# Mutating a minibinder against an Enterobacteriaceae DNA-binding transcriptional regulator

The target is a DNA-binding transcriptional regulator from Enterobacteriaceae, possibly just one domain of it.

Target sequence: MQLIGHNSYEQIRATLLSMIDWNEELRSRIGVMNYIHQRTRISRSVVAEVLAALRKGGYIEMNKGKLVAINRLPSEY

Starting binder sequence: MNEEEEAEELEDEAWDIFLDIIEAYQEKLNKMKKEGMSPEAYKKLEKKLLKFLDEFDRYMEEAEETGDYSAVLKFLKKMQ

This is the structural model for those sequences.
């Protein structure tokens, strides 16, 4: 009952939603990929692929690796 | 395990401890907003967080330049 690749997006999504509510000064100084990697067990390459897809689709905005905005997040990807 | 792999493990340890401390600060700030703590108390805690972030950046830059993570780990463990 391991659904590892199946739940990767959900874990990344949950982590992104938690970050956007942080104090603005803090959020602007913490790298999104590193935070997600450290708090999940998802490899940096998979996290980077998911983040790139979310940026390309216009769902999130990032600047220099920091989370700027979440416009909307799909429930599944 | 070679020296590069050991440095990566120590760097990961430093990031884990740092993020634990950050999340504790963030939880305190959220509680203050929710419970209506004075703006002065909130700003004081926020200032301590920003100072901690500046110190972490400086220690981490030094560790990356030297390959020696002992100073940043000592700093972080003292802050826990």

All structures and binding changes here are computational predictions rather than experimental observations.

## Trial 1: Positions 20, 46 and 53

If the binder takes on glutamate in place of Asp20, arginine in place of Glu46 and glutamine in place of Leu53, its engagement with the target will likely be severely impaired. In the template (the best design so far, here the starting binder), Asp20 forms a salt bridge with target Arg39, Glu46 hydrogen-bonds to target Asn23, and Leu53 rests against target Leu26 and Arg29. The variant cannot be placed reliably, so its contacts are unknown.

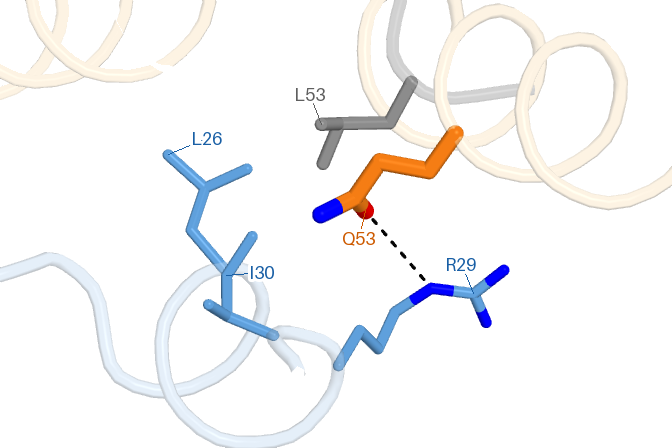
Glutamine in place of binder Leu53 near target Leu26, Arg29 and Ile30, with the old side chain gray, the new one orange and target residues blue. Here and below, any dashes link polar atoms that lie close in one sampled model; only those that persist from model to model count as bonds in the text.

## Trial 2: Positions 19 and 53

Relative to the template, glutamine in place of Leu19 with methionine in place of Leu53 sharply lowers predicted affinity. Leu19, on the binder's first helix, lies against target Tyr35, Gln38 and Arg39, and its backbone hydrogen-bonds to that arginine. Glutamine may be too polar for this packing role, but no dependable complex emerges, and the methionine could also be responsible.

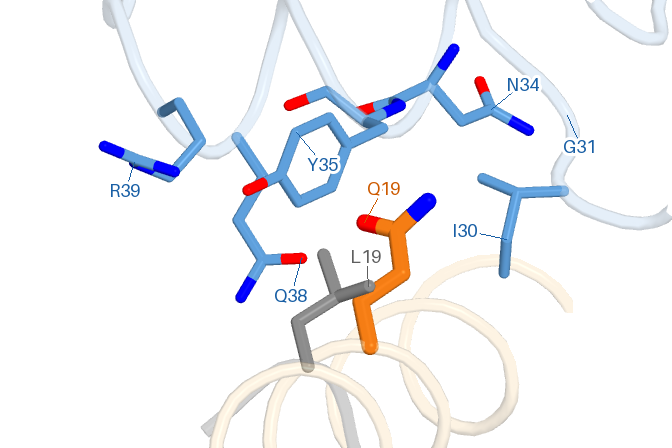
Glutamine in place of binder Leu19, among target Ile30, Gly31, Asn34, Tyr35, Gln38 and Arg39.

## Trial 3: Positions 22, 42 and 49

With arginine in place of Ile22 and lysine in place of both Tyr42 and Leu49, binding is likely far weaker than the template's. Ile22 and Leu49 close around target Leu26 from the binder's first and second helices, while Tyr42 hydrogen-bonds to target Asn23. The variant's position is uncertain, but burying charges against a leucine is a plausible penalty.

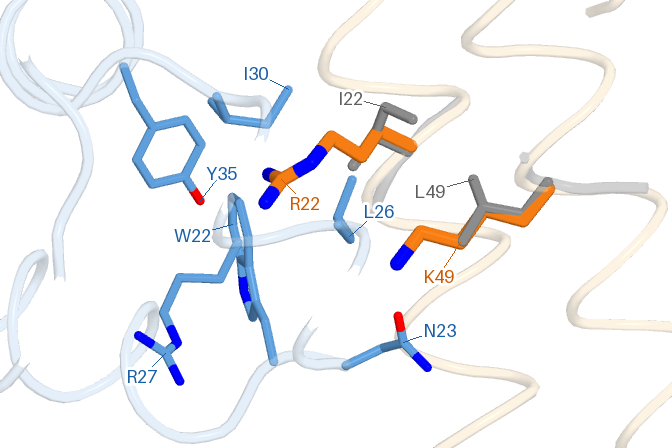
Arginine and lysine in place of binder Ile22 and Leu49, overlaid on the template's pose near target Trp22, Leu26 and Ile30.

## Trial 4: Positions 20 and 29

The variant with tryptophan in place of both Asp20 and Leu29 is predicted to engage the target much less strongly than the template. Tryptophan cannot reproduce Asp20's salt bridge with target Arg39, and it may be awkwardly large where Leu29 meets target Asn23. Without a trustworthy bound structure, both explanations remain guesses.

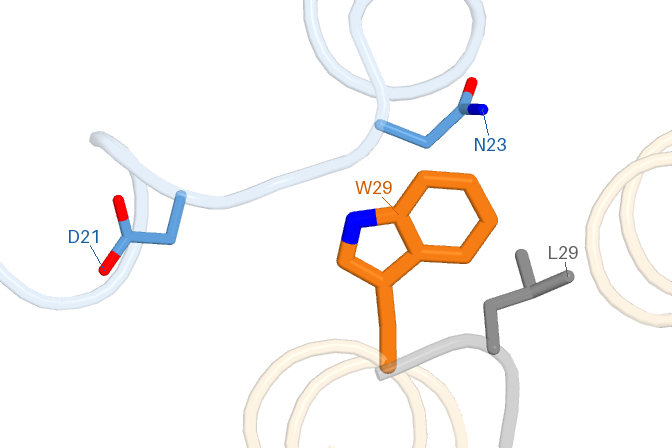
Tryptophan in place of binder Leu29, beside target Asp21 and Asn23.

## Trial 5: Positions 23 and 29

According to the model, aspartate in place of Glu23 with tyrosine in place of Leu29 greatly diminishes binding. Glu23 lies against target Tyr35, hydrogen-bonds to it and pairs with target Arg39. Aspartate, one carbon shorter, keeps only the salt bridge, which suggests that reach matters alongside charge.

Tyr29 merely grazes target Asp21 and Asn23. Binder Gln26 also loses its contacts with target Asn23, and binder Glu46 ends up near the like-charged target Glu25.

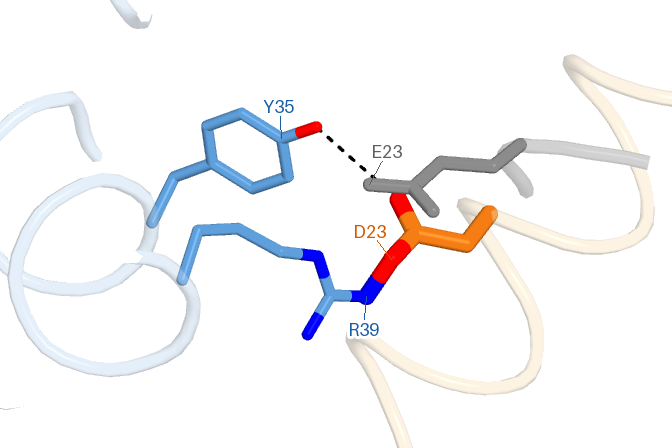
Aspartate in place of binder Glu23, with target Tyr35 and Arg39.

## Trial 6: Positions 15, 18 and 22

Give the binder serine in place of Trp15, tyrosine in place of Phe18 and leucine in place of Ile22, and engagement will likely be impaired. Trp15 covers target Gln38, whereas the small serine only brushes target Asn34. Tyr18 trades packing on target Ile30 for a hydrogen bond to the backbone of target Arg29, and Leu22 shifts from target Leu26 to Trp22 and Ile30.

Binder Asp12 and Glu46 also lose their hydrogen bonds to target Gln38 and Asn23. The new contacts apparently fail to repay these losses.

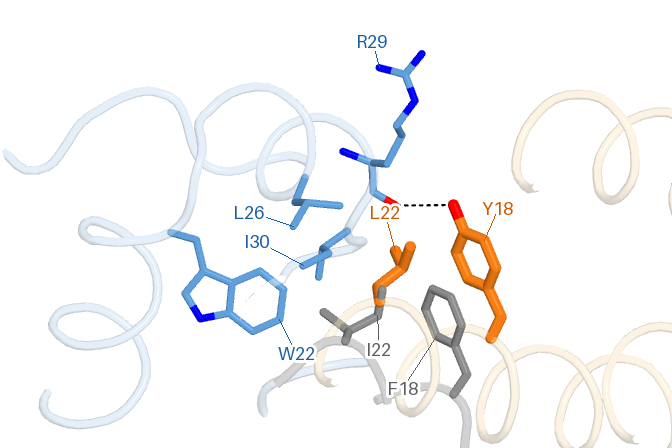
Leucine and tyrosine in place of binder Ile22 and Phe18, with target Trp22, Leu26, Arg29 and Ile30.

## Trial 7: Positions 23, 26 and 46

Against the template, isoleucine in place of Glu23, alanine in place of Gln26 and glutamine in place of Glu46 lower predicted affinity drastically. Gln26 normally touches target Trp22 and Asn23 and hydrogen-bonds to the latter's backbone. Alanine cannot make that bond, nor can isoleucine supply Glu23's polar links to target Tyr35 and Arg39. These losses may explain why no convincing complex appears.

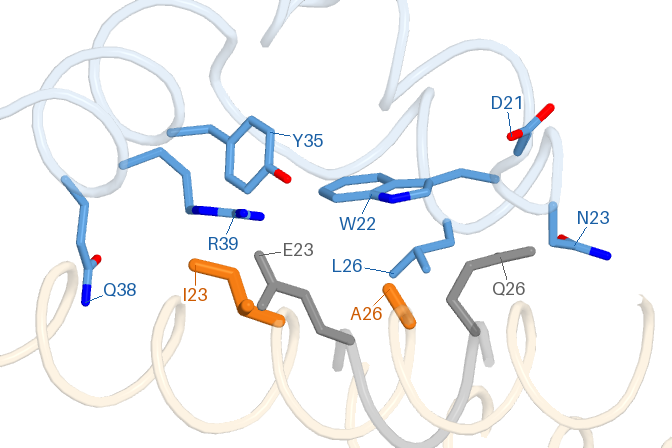
Alanine and isoleucine in place of binder Gln26 and Glu23, near target Trp22, Asn23, Tyr35 and Arg39.

## Trial 8: Positions 12, 20 and 29

With glutamate in place of both Asp12 and Asp20, and lysine in place of Leu29, expected binding falls far below the template's. The glutamates keep their charge but lengthen the side chains that meet target Gln38 and Arg39, while lysine puts a charge where leucine touches target Asn23. The variant has no reliable placement, so contacts cannot identify the cause.

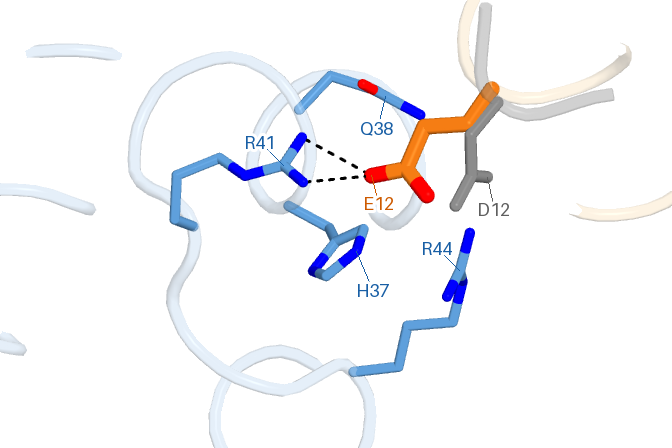
Glutamate in place of binder Asp12, near target His37, Gln38, Arg41 and Arg44.

## Trial 9: Positions 42 and 46

The variant with phenylalanine in place of Tyr42 and arginine in place of Glu46 is modelled to bind less strongly than the template. Both original residues hydrogen-bond to target Asn23. Phe42 lacks the hydroxyl and makes no lasting contact, while Arg46 lies against target Glu25 and forms a salt bridge, as binder Leu50 loses its packing there. The new charge pair seems insufficient to offset the loosened grip on target Asn23.

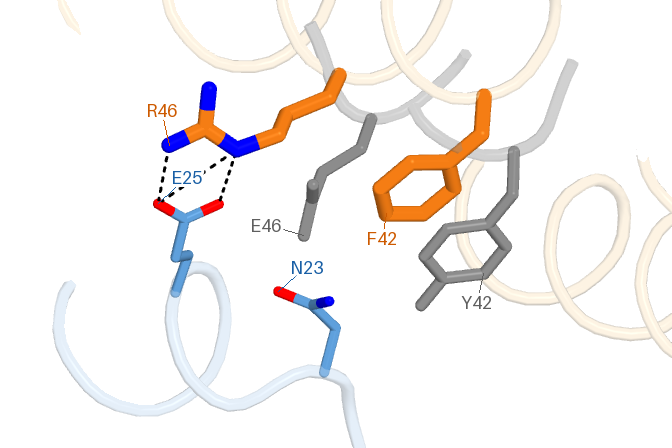
Arginine and phenylalanine in place of binder Glu46 and Tyr42, with target Asn23 and Glu25.

## Trial 10: Positions 23 and 53

The model indicates that proline in place of Glu23 with phenylalanine in place of Leu53 weakens binding heavily. No credible bound arrangement is found. Proline is a natural suspect: it cannot make glutamate's polar contacts with target Tyr35 and Arg39, and it tends to disrupt helices. The larger ring facing target Leu26 and Arg29 may contribute too.

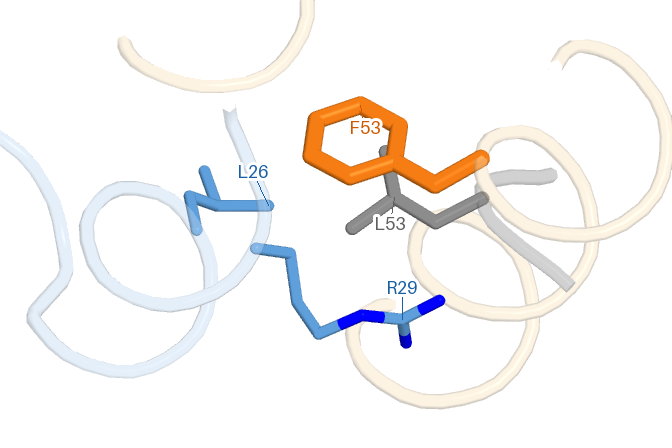
Phenylalanine in place of binder Leu53, beside target Leu26 and Arg29.

## Trial 11: Positions 23, 49 and 53

If the binder takes on asparagine in place of Glu23 and phenylalanine in place of both Leu49 and Leu53, engagement will likely be badly impaired. Asparagine lacks the charge that pairs with target Arg39, and two rings could crowd target Leu26 where the leucines fit. The binder's placement is too uncertain to check either idea.

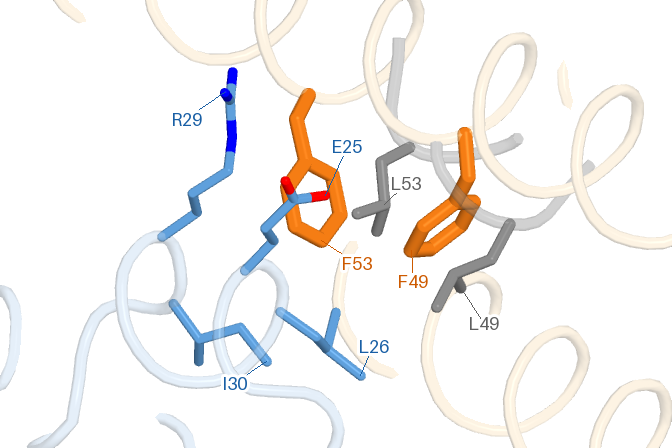
Phenylalanines in place of binder Leu53 and Leu49, with target Glu25, Leu26, Arg29 and Ile30.

## Trial 12: Positions 26 and 42

Compared with the template, arginine in place of Gln26 with lysine in place of Tyr42 cuts predicted affinity steeply. Both original residues hydrogen-bond to target Asn23, in a loop. Long, positive side chains may not reproduce that geometry, though the variant yields no dependable structure to inspect.

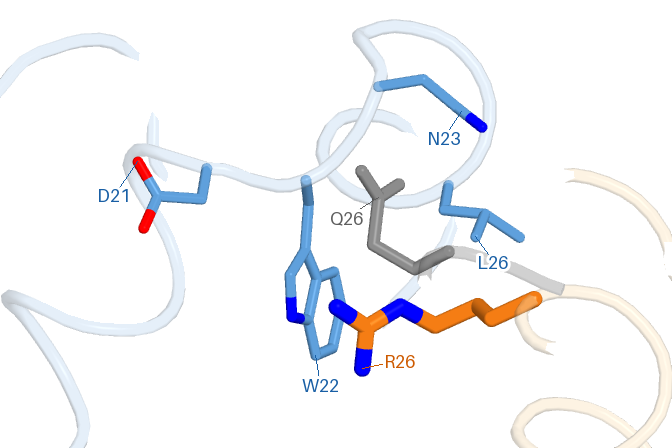
Arginine in place of binder Gln26, near target Asp21, Trp22, Asn23 and Leu26.

## Trial 13: Positions 19 and 53

With valine in place of Leu19 and phenylalanine in place of Leu53, binding is likely weaker than the template's. Val19 still touches target Tyr35, Gln38 and Arg39 but loses the backbone hydrogen bond. Phe53 keeps the contacts with target Leu26 and Arg29, so this ring need not prevent docking. However, neighboring binder Asp54 loses its salt bridge to target Arg29, and binder Leu50 leaves target Glu25, perhaps because the ring displaces the second helix.

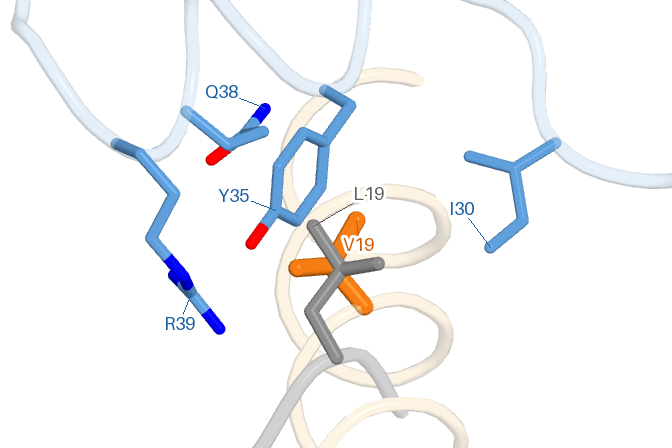
Valine in place of binder Leu19, with target Ile30, Tyr35, Gln38 and Arg39.

## Trial 14: Positions 15 and 16

The variant with asparagine in place of Trp15 and valine in place of Asp16 is expected to engage the target less strongly than the template. Asn15 still touches target Gln38, but offers much less surface than tryptophan. Val16, like the aspartate, only skims target Gln38 and Arg39. As in trial 6, binder Asp12 loses its hydrogen bond to target Gln38, hinting that Trp15 helps hold this end together.

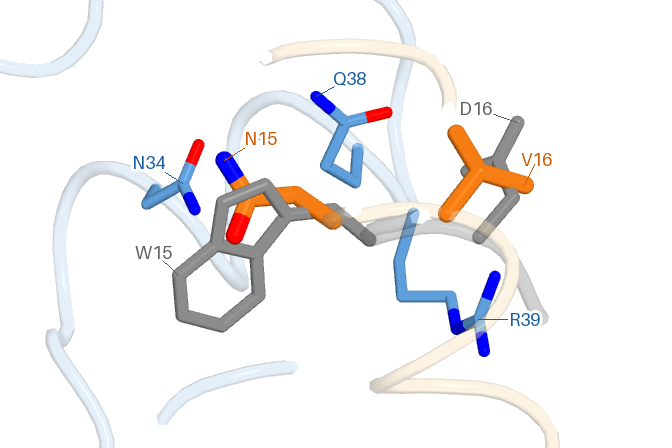
Asparagine and valine in place of binder Trp15 and Asp16, near target Asn34, Gln38 and Arg39.

## Trial 15: Positions 29 and 50

By the model's account, phenylalanine in place of Leu29 with arginine in place of Leu50 greatly enhances binding. Arg50, on the second helix, keeps leucine's packing against target Glu25 and adds a salt bridge. Unlike trial 9, this charge pair comes without sacrificing Tyr42 or Glu46.

Phe29 maintains the contact with target Asn23, and binder Glu46 now leans on that residue too, although binder Gln26 stops packing there and binder Leu53 leaves target Leu26. The salt bridge is an appealing explanation, but neither mutation is tested alone. Both enter the template.

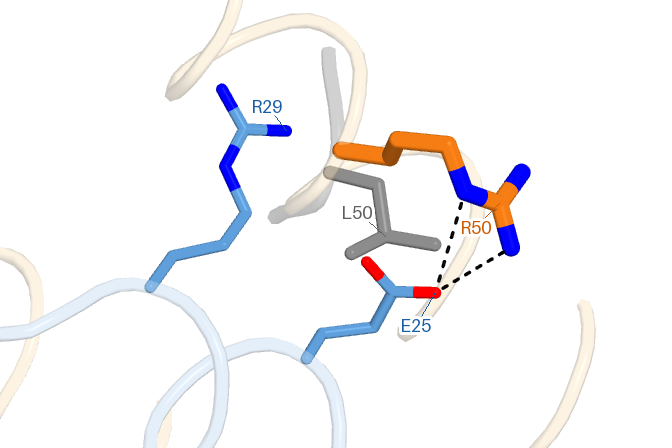
Arginine in place of binder Leu50, with target Glu25 and Arg29.

## Trial 16: Positions 19, 31 and 64

Add tyrosine in place of Leu19, glutamate in place of Lys31 and glutamine in place of Glu64, and engagement will likely be enhanced. Tyr19 lies against target Asn34, Tyr35 and Gln38. It hydrogen-bonds to target Asn34 and the backbone of target Tyr35, while its own backbone bonds to target Arg39.

A ring carrying a hydroxyl seems well suited to this partly polar surface. Binder positions 31 and 64 make no lasting target contact before or after, so tyrosine is the likeliest contributor, though indirect effects remain possible. All three mutations carry forward.

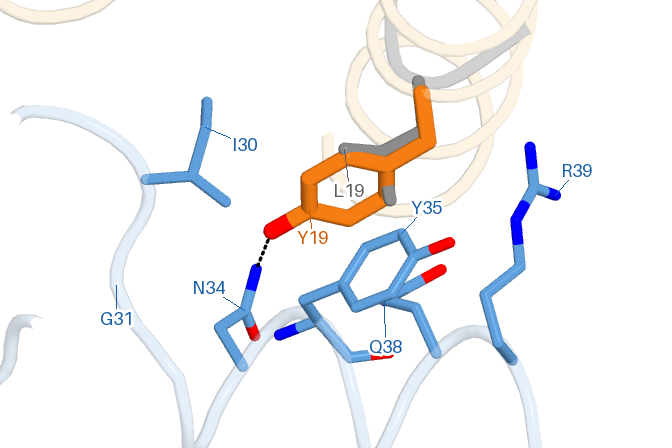
Tyrosine in place of binder Leu19, among target Ile30, Gly31, Asn34, Tyr35, Gln38 and Arg39.

## Trial 17: Positions 19, 20 and 53

From the updated template, leucine in place of Tyr19 with lysine in place of both Asp20 and Leu53 lowers predicted affinity by a wide margin. The binder docks differently: Leu19 meets target Met33, Ala48, Leu51 and Met62, Lys20 grazes target Arg55, and Lys53 pairs with target Glu49. In the template's arrangement the lysines would face target Arg39 and Arg29, so repulsion plausibly drives the move.

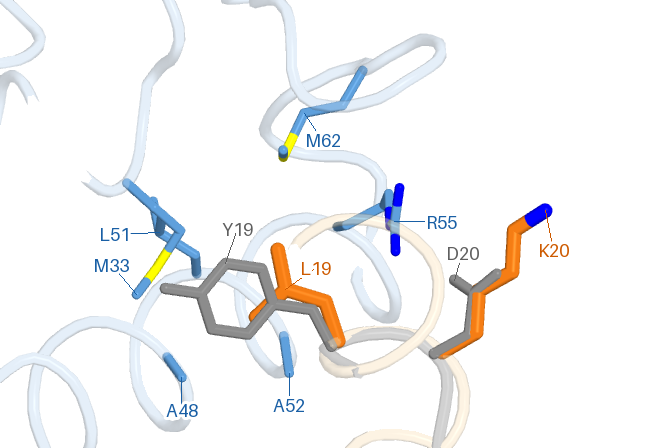
Leucine and lysine in place of binder Tyr19 and Asp20, with the old binder overlaid on the new pose near target Met33, Ala48, Leu51, Arg55 and Met62.

## What the predictions favor

The best design is the trial 16 variant, carrying Tyr19, Phe29, Glu31, Arg50 and Gln64. It has a confidently modelled interface and is predicted to bind far better than the starting binder.

Final binder sequence: MNEEEEAEELEDEAWDIFYDIIEAYQEKFNEMKKEGMSPEAYKKLEKKLRKFLDEFDRYMEEAQETGDYSAVLKFLKKMQ

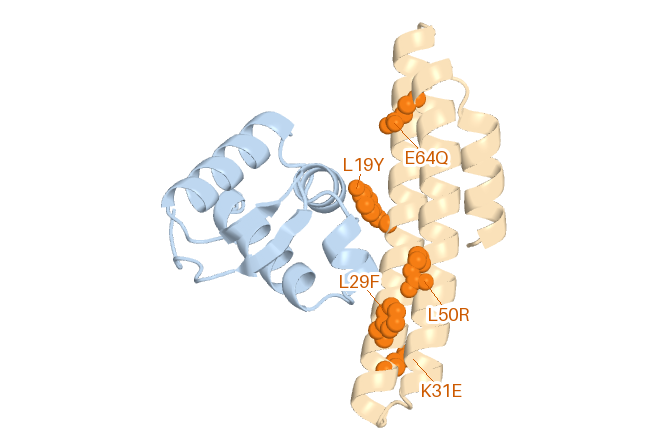
The final complex, with the target pale blue, the binder pale orange and the side chains that differ from the start as orange spheres.

The predictions favor matching the target's charges: binder Asp20 and Glu23 for target Arg39, binder Asp54 and Asp57 for target Arg29, and binder Arg50 for target Glu25. Between these sites, hydrophobic binder residues Phe18, Ile22 and Leu49 cover target Ile30, Trp22 and Leu26, while binder Leu53 rests on target Arg29.

Target Asn23 appears to want hydrogen bonds from binder Gln26, Tyr42 and Glu46, with binder Phe29 alongside. The target helix spanning Asn34 to Arg39 suits the large rings of binder Trp15 and Tyr19, supported by binder Asp12 and by Glu23's reach to target Tyr35.

Since every trial combines mutations, the warnings are inferences. The predictions argue against shrinking binder Trp15, replacing binder Glu23, giving up hydrogen bonds to target Asn23, crowding or burying charge against target Leu26, and pointing positive side chains at the target's arginines.